Designing a minibinder against a Lachnospiraceae nitroreductase

Target nitroreductase: MFIEKMVLDKILEQRRSIREFDITELPEEKIEAVIEAGRLAPFAGLVQKNTDSFRHFFVIHRDSDMAEKIKVLCEEARRQEVVRIKNNGLADRYPEVAKIAKAMSERPANDIFISPWLIIIAERGGLPQREETCLGYIMENMWLKATEMDLAFRVCSGISDISNTDALKDLLGLDMGEVYAFDACNIGYPKNPIAERREHPKPVRSIKYFR

Starting minibinder: NISDIFLFIFVFFMGRKNYKQARQAAEQMIEILEKERKNTTDPEKKKEIEEDIEEVEKLLKIVEKEEEQ

This is the structural model for those sequences.
Amino acid sequence: MFIEKMVLDKILEQRRSIREFDITELPEEKIEAVIEAGRLAPFAGLVQKNTDSFRHFFVIHRDSDMAEKIKVLCEEARRQEVVRIKNNGLADRYPEVAKIAKAMSERPANDIFISPWLIIIAERGGLPQREETCLGYIMENMWLKATEMDLAFRVCSGISDISNTDALKDLLGLDMGEVYAFDACNIGYPKNPIAERREHPKPVRSIKYFR
Amino acid sequence: NISDIFLFIFVFFMGRKNYKQARQAAEQMIEILEKERKNTTDPEKKKEIEEDIEEVEKLLKIVEKEEEQ
């Protein structure tokens, strides 16, 4: 191998989902440094108007009124999925399904705000529609930056599960006439030292040349 | 413990009668729990994991029954 490992290589190897956060809150400067990495991600759409208004970051404290409103939307989406289970008869036919449906409909969305800060990312749709792809670029940039800064970070899929995206756009003050894709992450100080031994599964190397 | 992510994904696919994907989710959850069981030394936690596996196996049988119809 004629390329030596450098700082980025070490960060790529170190990156892990970390779901246990310290109660100590990050200063805004650290949050903004992570966001800047996400802001710099490429966009894959051919046509993007107003390149300063297609990518939005919403920094939400877990104790804010906004956090409570976001939790309500998540809980509503979960209840809507339970309605489907009831309507298709599975909950009536199988007690085991009824049990998980009941649990899901009653469970508060405490798994969303597991850190003092949640960041919601909204990416406007372009032509062709690549906004979900761009969210992947944004999220990985933010994740690598957080890893470089010795911060805890995890993707919060509960936000992308919100089915009422019009309500989410309205709540966040986004243009109701535009299509947006959403993703989110939790960010903070790690509760435990990151350097503890953790196996990170590595995909099998699959490299094929056509010469 | 059976993760919230699995429960949401399972309910999501079952609600849409996507039994193939619900089955795959349940199978993956069982694999995760089996690995966790193997790596756990606390007898009480190991018993909890075994009970979780049994619960997901019951769900998997339901999916397989619906999938065959």
């Amino acid at each position: 191998m004629f390329i030596e490992k450098m700082v980025l290589d070490k960060i790529l190897e170190q990156r892990r989902s970390i779901r246990e956060f310290d109660i100590t809150e990050l200063p805004e400067e650290k949050i903004e440094a992570v966001i800047e990495a996400g802001r710099l991600a490429p966009f894959a759409g051919l046509v993007q108007k107003n390149t300063d208004s297609f990518r939005h970051f919403f920094v939400i404290h877990r104790d804010s009124d906004m956090a409570e409103k976001i939790k309500v939307l998540c809980e509503e989406a979960r209840r809507q999925e339970v309605v489907r289970i009831k309507n298709n008869g599975l909950a009536d036919r199988y007690p085991e399904v009824a049990k998980i449906a009941k649990a899901m409909s009653e469970r508060p969305a405490n798994d969303i705000f597991i850190s003092p800060w949640l960041i919601i990312i909204a990416e406007r749709g372009g032509l062709p529609q690549r906004e979900e792809t761009c969210l992947g670029y944004i999220m990985e940039n933010m994740w690598l930056k957080a890893t470089e800064m010795d911060l805890a970070f995890r993707v919060c899929s509960g936000i992308s599960d919100i089915s009422n995206t019009d309500a989410l756009k309205d709540l966040l003050g986004l243009d109701m006439g535009e299509v947006y894709a959403f993703d989110a992450c939790n960010i903070g100080y790690p509760k435990n030292p990151i350097a503890e031994r953790r196996e990170h599964p590595k995909p099998v190397r699959s490299i094929k040349y056509f010469r | 413990n059976i993760s919230d992510i699995f429960l949401f994904i399972f309910v999501f696919f079952m609600g849409r009668k996507n039994y193939k994907q619900a089955r795959q989710a349940a199978e993956q959850m069982i694999e995760i729990l089996e690995k966790e069981r193997k790596n756990t030394t606390d007898p009480e936690k190991k018993k909890e994991i075994e009970e979780d596996i049994e619960e997901v196996e019951k769900l998997l049988k339901i999916v397989e029954k619906e999938e065959e119809q």

All structures and outcomes here are computed, so each verdict reflects a prediction rather than an experiment.

Q: E55, in the binder's third helix, only grazes the target's K99. What does E55L do to the starting design?

A: It is expected to enhance affinity, and this variant becomes the template. L55 rests against the target's E96 and K99, and the binder's L59 gains contact with target V97. Leucine probably suits the hydrocarbon stems of those charged side chains, and it removes a negative charge near E96.

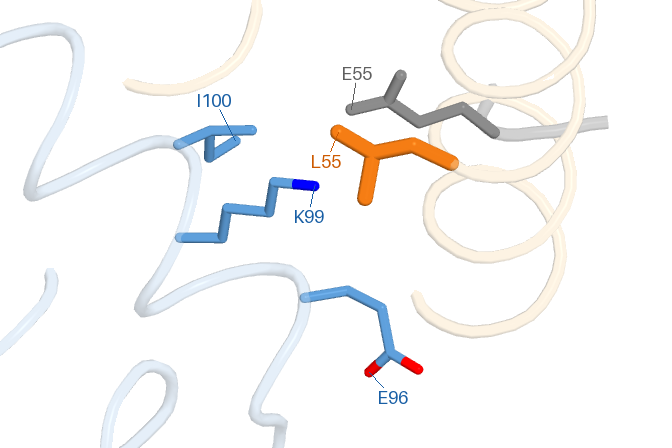
E55L beside target E96, K99 and I100, with the old side chain in gray, the new one in orange and target residues in blue. In every panel, a dashed line is a polar contact in that particular model; a bond that most other predictions lack is treated as absent in the text.

Q: The binder's L55 now meets target E96 and K99, while L59, one turn along, touches target E96, V97 and I100. How does L55F + L59M compare?

A: The pair is predicted to weaken binding, so the template stays. F55 trades K99 for I100, M59 loses V97, and the binder's F10 and K58 also lose contacts. Both replacements are hydrophobic, which suggests that shape matters here as well.

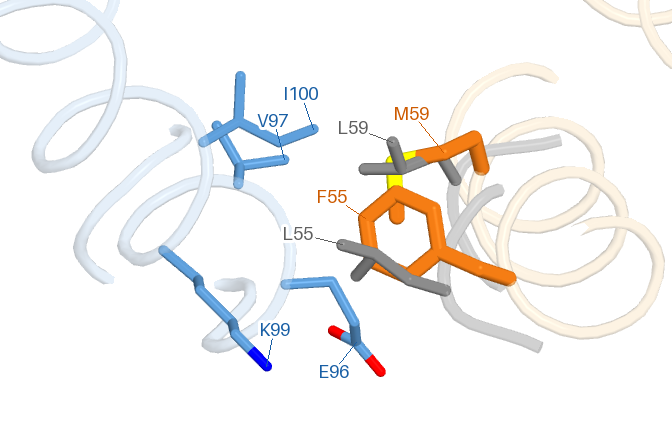
L55F and L59M with target E96, V97, K99 and I100.

Q: D4, in the binder's first helix, forms a salt bridge with target R107 but lies against the like-charged D111. What follows from D4F?

A: Predicted binding is about the same, and D4 is kept. F4 lies against the target's R78, M104 and R107, while binder L59 loses target V97. The new packing and the relief of repulsion may roughly repay the lost salt bridge.

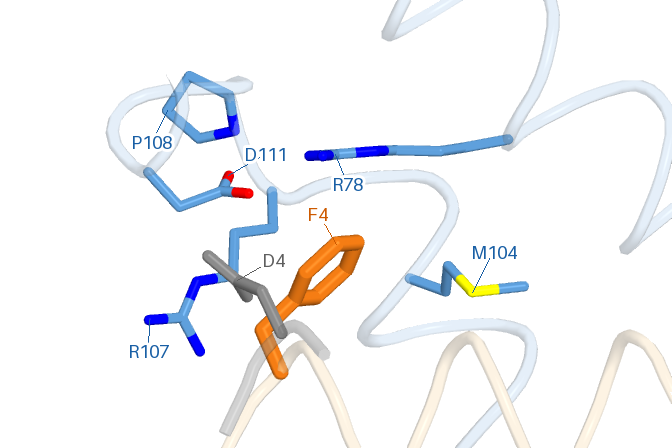
D4F among target R78, M104, R107, P108 and D111.

Q: D4H + L55Y replaces that same bridge to target R107, along with the leucine beside target E96 and K99. How does it fare?

A: This variant is inferior by the score and is set aside. H4 touches R107 without a salt bridge. Y55 hydrogen-bonds to the backbone of E96 but loses K99, and binder L59 loses target V97. The new hydrogen bond apparently cannot cover these losses, though either mutation could be responsible.

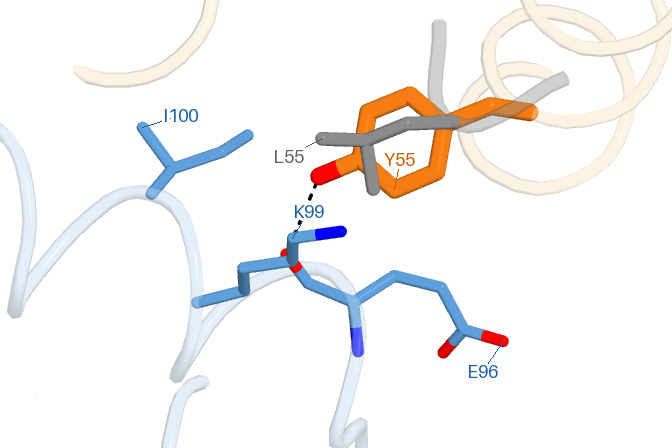
L55Y near target E96, K99 and I100.

Q: In the third helix, binder E66 touches target L90, forms a salt bridge with R93 and hydrogen-bonds to Y94. What happens with L55Q + E66D, which also replaces the leucine next to target E96 and K99?

A: It is expected to be a much weaker binder and is dropped. The prediction cannot place it reliably on the target, so new contacts are unknown. Glutamine may give up leucine's nonpolar packing, and the shorter aspartate may fall short of glutamate's partners.

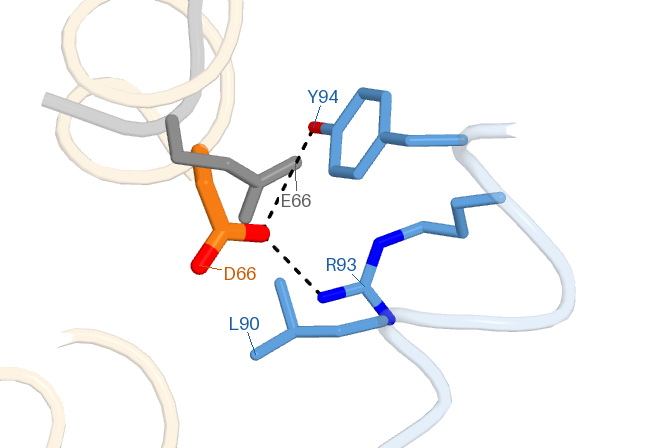
E66D beside target L90, R93 and Y94.

Q: Binder I5, in the first helix, has no consistent contact with the target, whereas E66 engages target L90, R93 and Y94. What is the effect of I5D + E66L?

A: Together they are predicted to strengthen binding, and both enter the template. D5 hydrogen-bonds to target S157, despite sitting near the negative D111. L66 gives up the salt bridge and hydrogen bond but still meets L90 and Y94, plausible partners for a nonpolar side chain. The backbone of binder M14 also gains a hydrogen bond with target N88. Neither mutation can be credited alone, but the bridge to R93 appears dispensable.

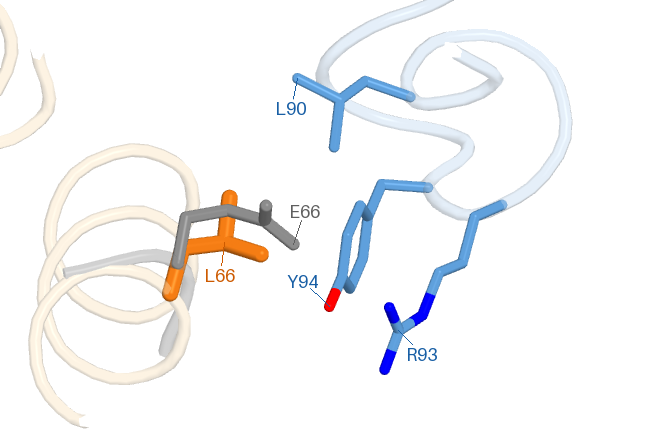
E66L with target L90, R93 and Y94.

Q: Binder F8 nestles among target R78, E81, M104 and D161. Further along the first helix, R16 forms a salt bridge with target E81 and leans on the like-charged R84. How does F8D + R16E turn out?

A: A large reduction in affinity is expected, and the template is unchanged. Both acids find salt bridges, D8 with target R107 and E16 with R84, though D8 also approaches D111. The ring's packing and the bridge to E81 are gone. New charge pairs seem a poor substitute for a well-seated aromatic side chain, although the two mutations share the result.

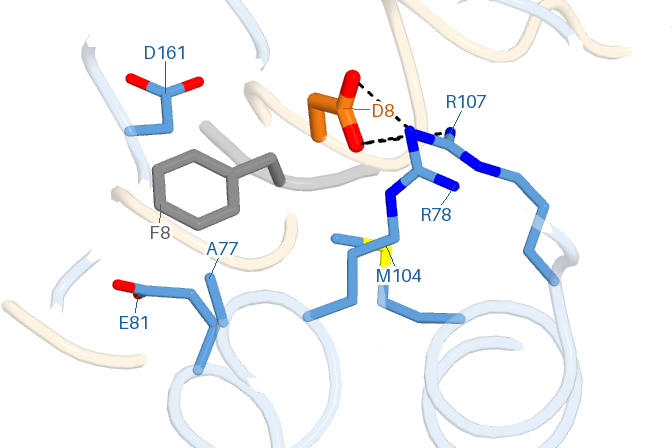
F8D among target A77, R78, E81, M104, R107 and D161.

Q: R16F + L59H alters the binder's bridge to target E81 and its leucine against target E96, V97 and I100. What comes of it?

A: The variant is far inferior by the score and is discarded, with no dependable binding arrangement to inspect. Phenylalanine cannot pair with a carboxylate, and histidine brings a polar ring to a largely nonpolar patch. Either could explain the drop.

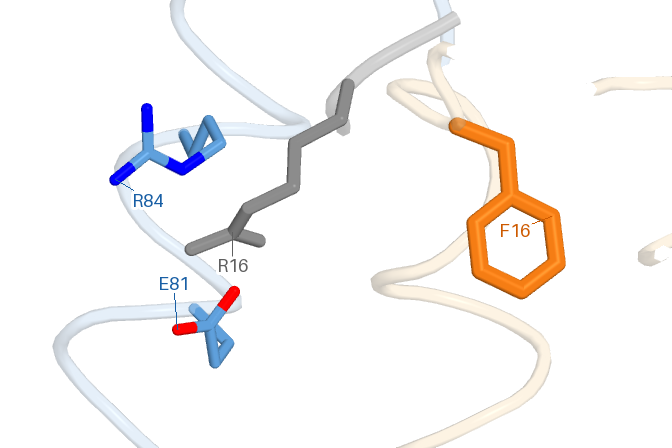
R16F near target E81 and R84, with the variant laid onto the earlier design's pose.

Q: Y19, in the binder's second helix, just brushes target L90, and L55 sits against target E96 and K99. What does Y19R + L55F do?

A: It is predicted to weaken binding sharply, so neither mutation is kept. R19 and F55 have the same partners as before, leaving the result unexplained locally. Elsewhere, binder I2 and M14 lose backbone hydrogen bonds to target R107 and N88, and binder L7 loses target M104, hinting that the first helix sits differently.

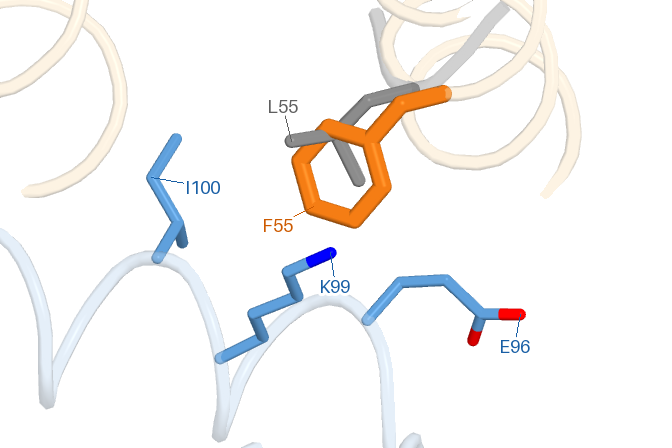
L55F beside target E96, K99 and I100.

Q: Binder L7, in the first helix, contacts target I100, M104 and R107, while K58, in the third, touches target E96. How does L7Y + K58N compare?

A: A weaker binder is expected, and the template holds. Y7 adds target A103 and N58 still reaches E96, but binder I2 loses its hydrogen bond to target R107 and binder F10 loses target I100. The rigid ring may displace its neighbours, or the loss of a positive charge near E96 may count.

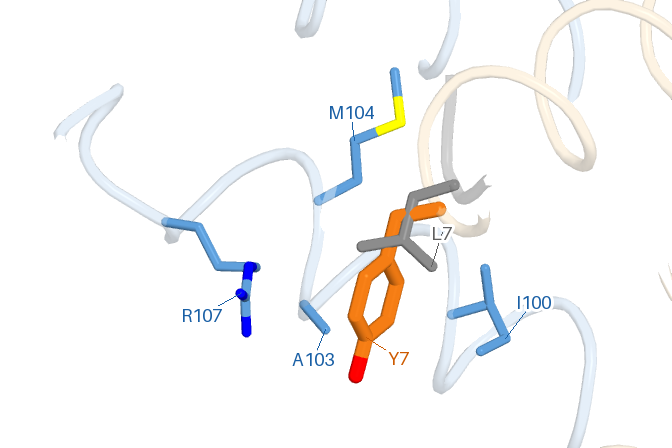
L7Y against target I100, A103, M104 and R107.

Q: Binder I62, in the third helix, lies against target Y94 and E96. What happens in L7V + I62F, which also changes the leucine facing target I100, M104 and R107?

A: The combination is expected to reduce affinity greatly and is not carried forward. Its position on the target is uncertain. Valine may be too short to span leucine's partners, and phenylalanine too bulky beside Y94, but their effects cannot be separated.

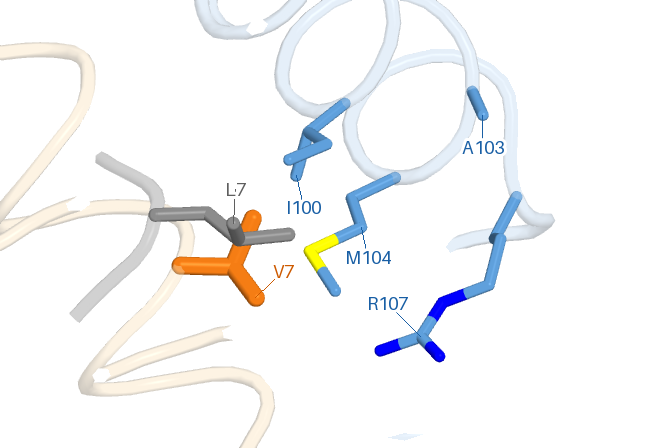
L7V with target I100, A103, M104 and R107.

Q: Between them, binder L55 and L59 cover target E96, V97, K99 and I100. What does L55K + L59K bring?

A: Much weaker binding is predicted, with no trustworthy complex, and the leucines stay. Although E96 offers an opposite charge, the lysines would bring positive charge near K99 and onto the nonpolar V97 and I100. Burying a charge there is probably costly.

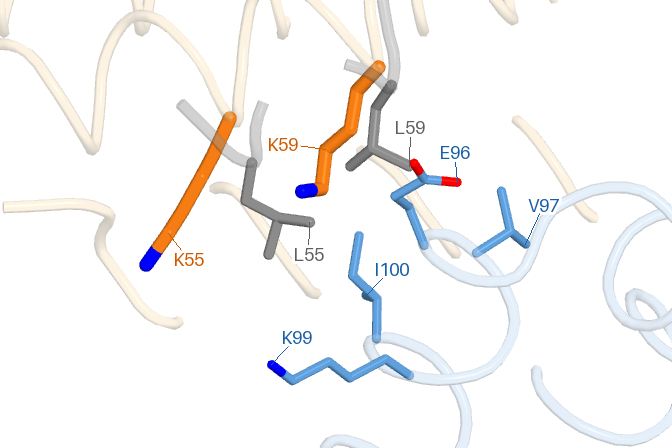
L55K and L59K beside target E96, V97, K99 and I100.

Q: L59K + L66E changes the binder leucine over target E96, V97 and I100, and restores the original glutamate beside target L90 and Y94. How does it fare?

A: By the score it is far inferior, so it is rejected. The prediction settles on no clear placement. Since earlier designs were placed on the target with E66 present, suspicion falls mainly on lysine at 59, though that mutation is not tested alone.

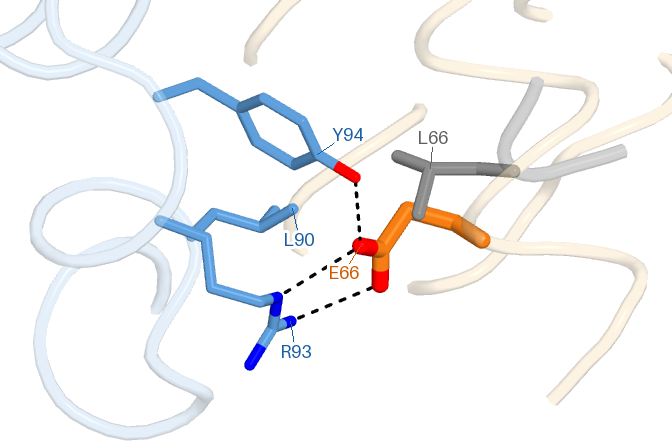
L66E near target L90, R93 and Y94.

Q: In the binder's first helix, G15 makes only faint contact with target R84, I85 and N88, while L7 meets target I100, M104 and R107. What is the result of L7M + G15N?

A: This is expected to be a stronger binder, and it becomes the template. M7 keeps leucine's partners and adds A103. N15 rests against R84 and I85 and hydrogen-bonds to target E81 and N88, as well as to the backbone of E81 and I85. Binder M14 loses its bond to N88, and R16 and L66 lose some packing. An amide, which both donates and accepts hydrogen bonds, plausibly fills the gap left by glycine, while flexible methionine may also contribute.

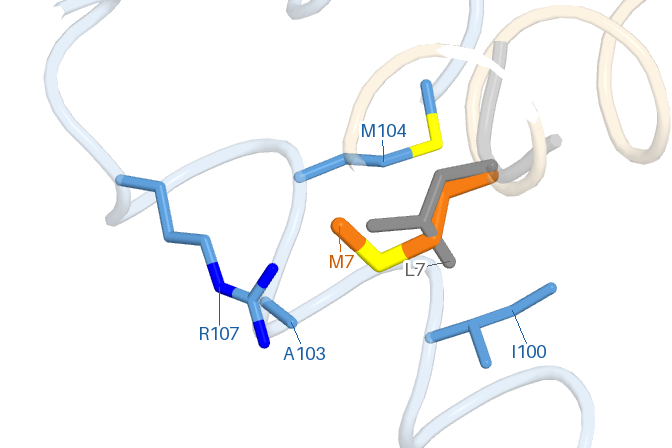
L7M among target I100, A103, M104 and R107.

Q: Binder N15 now hydrogen-bonds with target E81, I85 and N88 and touches R84. What does N15Q do by lengthening the side chain by one carbon?

A: It is predicted to weaken binding greatly, and N15 remains. Q15 makes none of those hydrogen bonds and keeps only R84. New contacts from binder I2 and L55 to target I100 do not compensate. With the amide chemistry unchanged, this single mutation suggests that reach is crucial here.

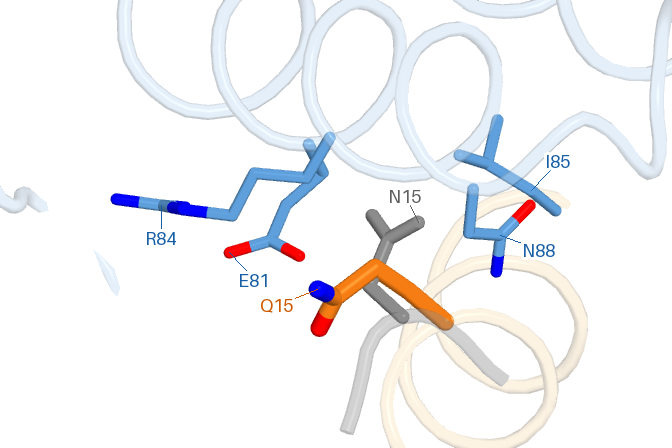
N15Q with target E81, R84, I85 and N88.

Q: Binder F12, in the first helix, only skims target E81, and L66 is now in loose contact with target L90, R93 and Y94. What follows from F12Y + L66M?

A: Expected affinity is essentially unchanged, so the template is retained. Y12 settles against E81 and M66 against L90. Both positions probably lie at the rim of the interface, where conservative swaps matter little.

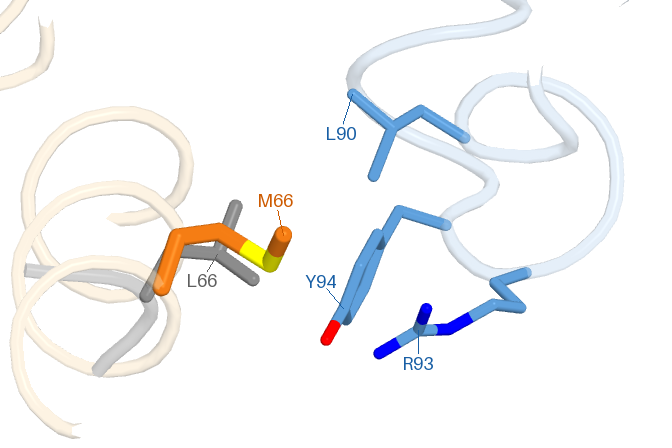
L66M beside target L90, R93 and Y94.

Q: Binder D5 sits near the like-charged target D111, and R16 pairs with target E81 close to R84. How does D5L + R16P compare?

A: It is expected to be a far weaker binder and is not adopted. No reliable complex emerges. Leucine would remove a repulsion, but proline cannot form the salt bridge and, lacking a backbone NH, may distort the helix beside N15. Proline is the likelier cause, though this is an inference.

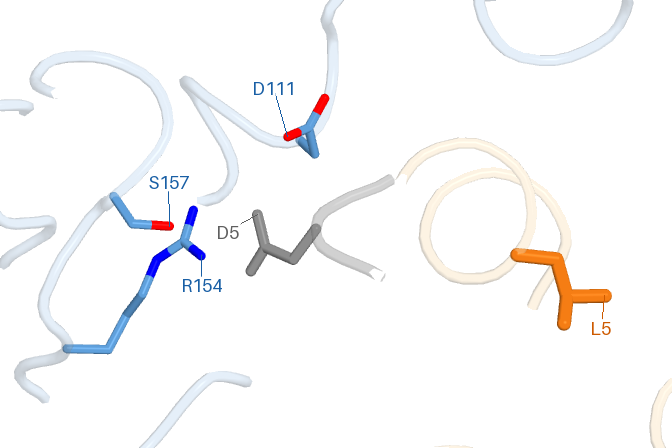
D5L near target D111, R154 and S157, with the variant laid onto the earlier design's pose.

The best design overall carries I5D + L7M + G15N + E55L + E66L. It is far superior to the start by the score, and its interface is predicted with confidence.

Final minibinder: NISDDFMFIFVFFMNRKNYKQARQAAEQMIEILEKERKNTTDPEKKKEIEEDIELVEKLLKIVEKLEEQ

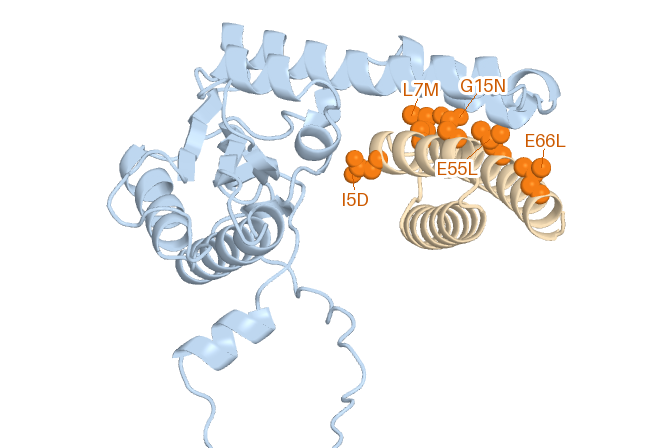
The final complex, with the target in pale blue, the binder in pale orange and side chains that differ from the start as orange spheres.

For this target, the predictions favor two binder helices with well-fitted hydrophobic side chains and a few precise polar contacts. On the first helix, that means methionine at 7 across target I100, A103, M104 and R107, an aromatic ring at 8 among R78, E81, M104 and D161, and nonpolar V11 and M14 against I85 and L90 respectively. Position 15 favors asparagine, whose short amide links target E81, I85 and N88, and arginine at 16 supplies a salt bridge to E81.

On the third helix, the predictions favor leucines at 55 and 59 over target E96, V97, K99 and I100, with K58 beside E96 and I62 against Y94. Binder positions 4, 12 and 66 appear more forgiving.

The clearest thing to avoid is glutamine at 15. Evidence from paired mutations also argues against aromatic rings at 55, charged or polar residues at 59, an acid at 8, valine or tyrosine at 7, and giving up arginine at 16. In these predictions, a new salt bridge or hydrogen bond is no guarantee of gain when it comes at the cost of existing packing.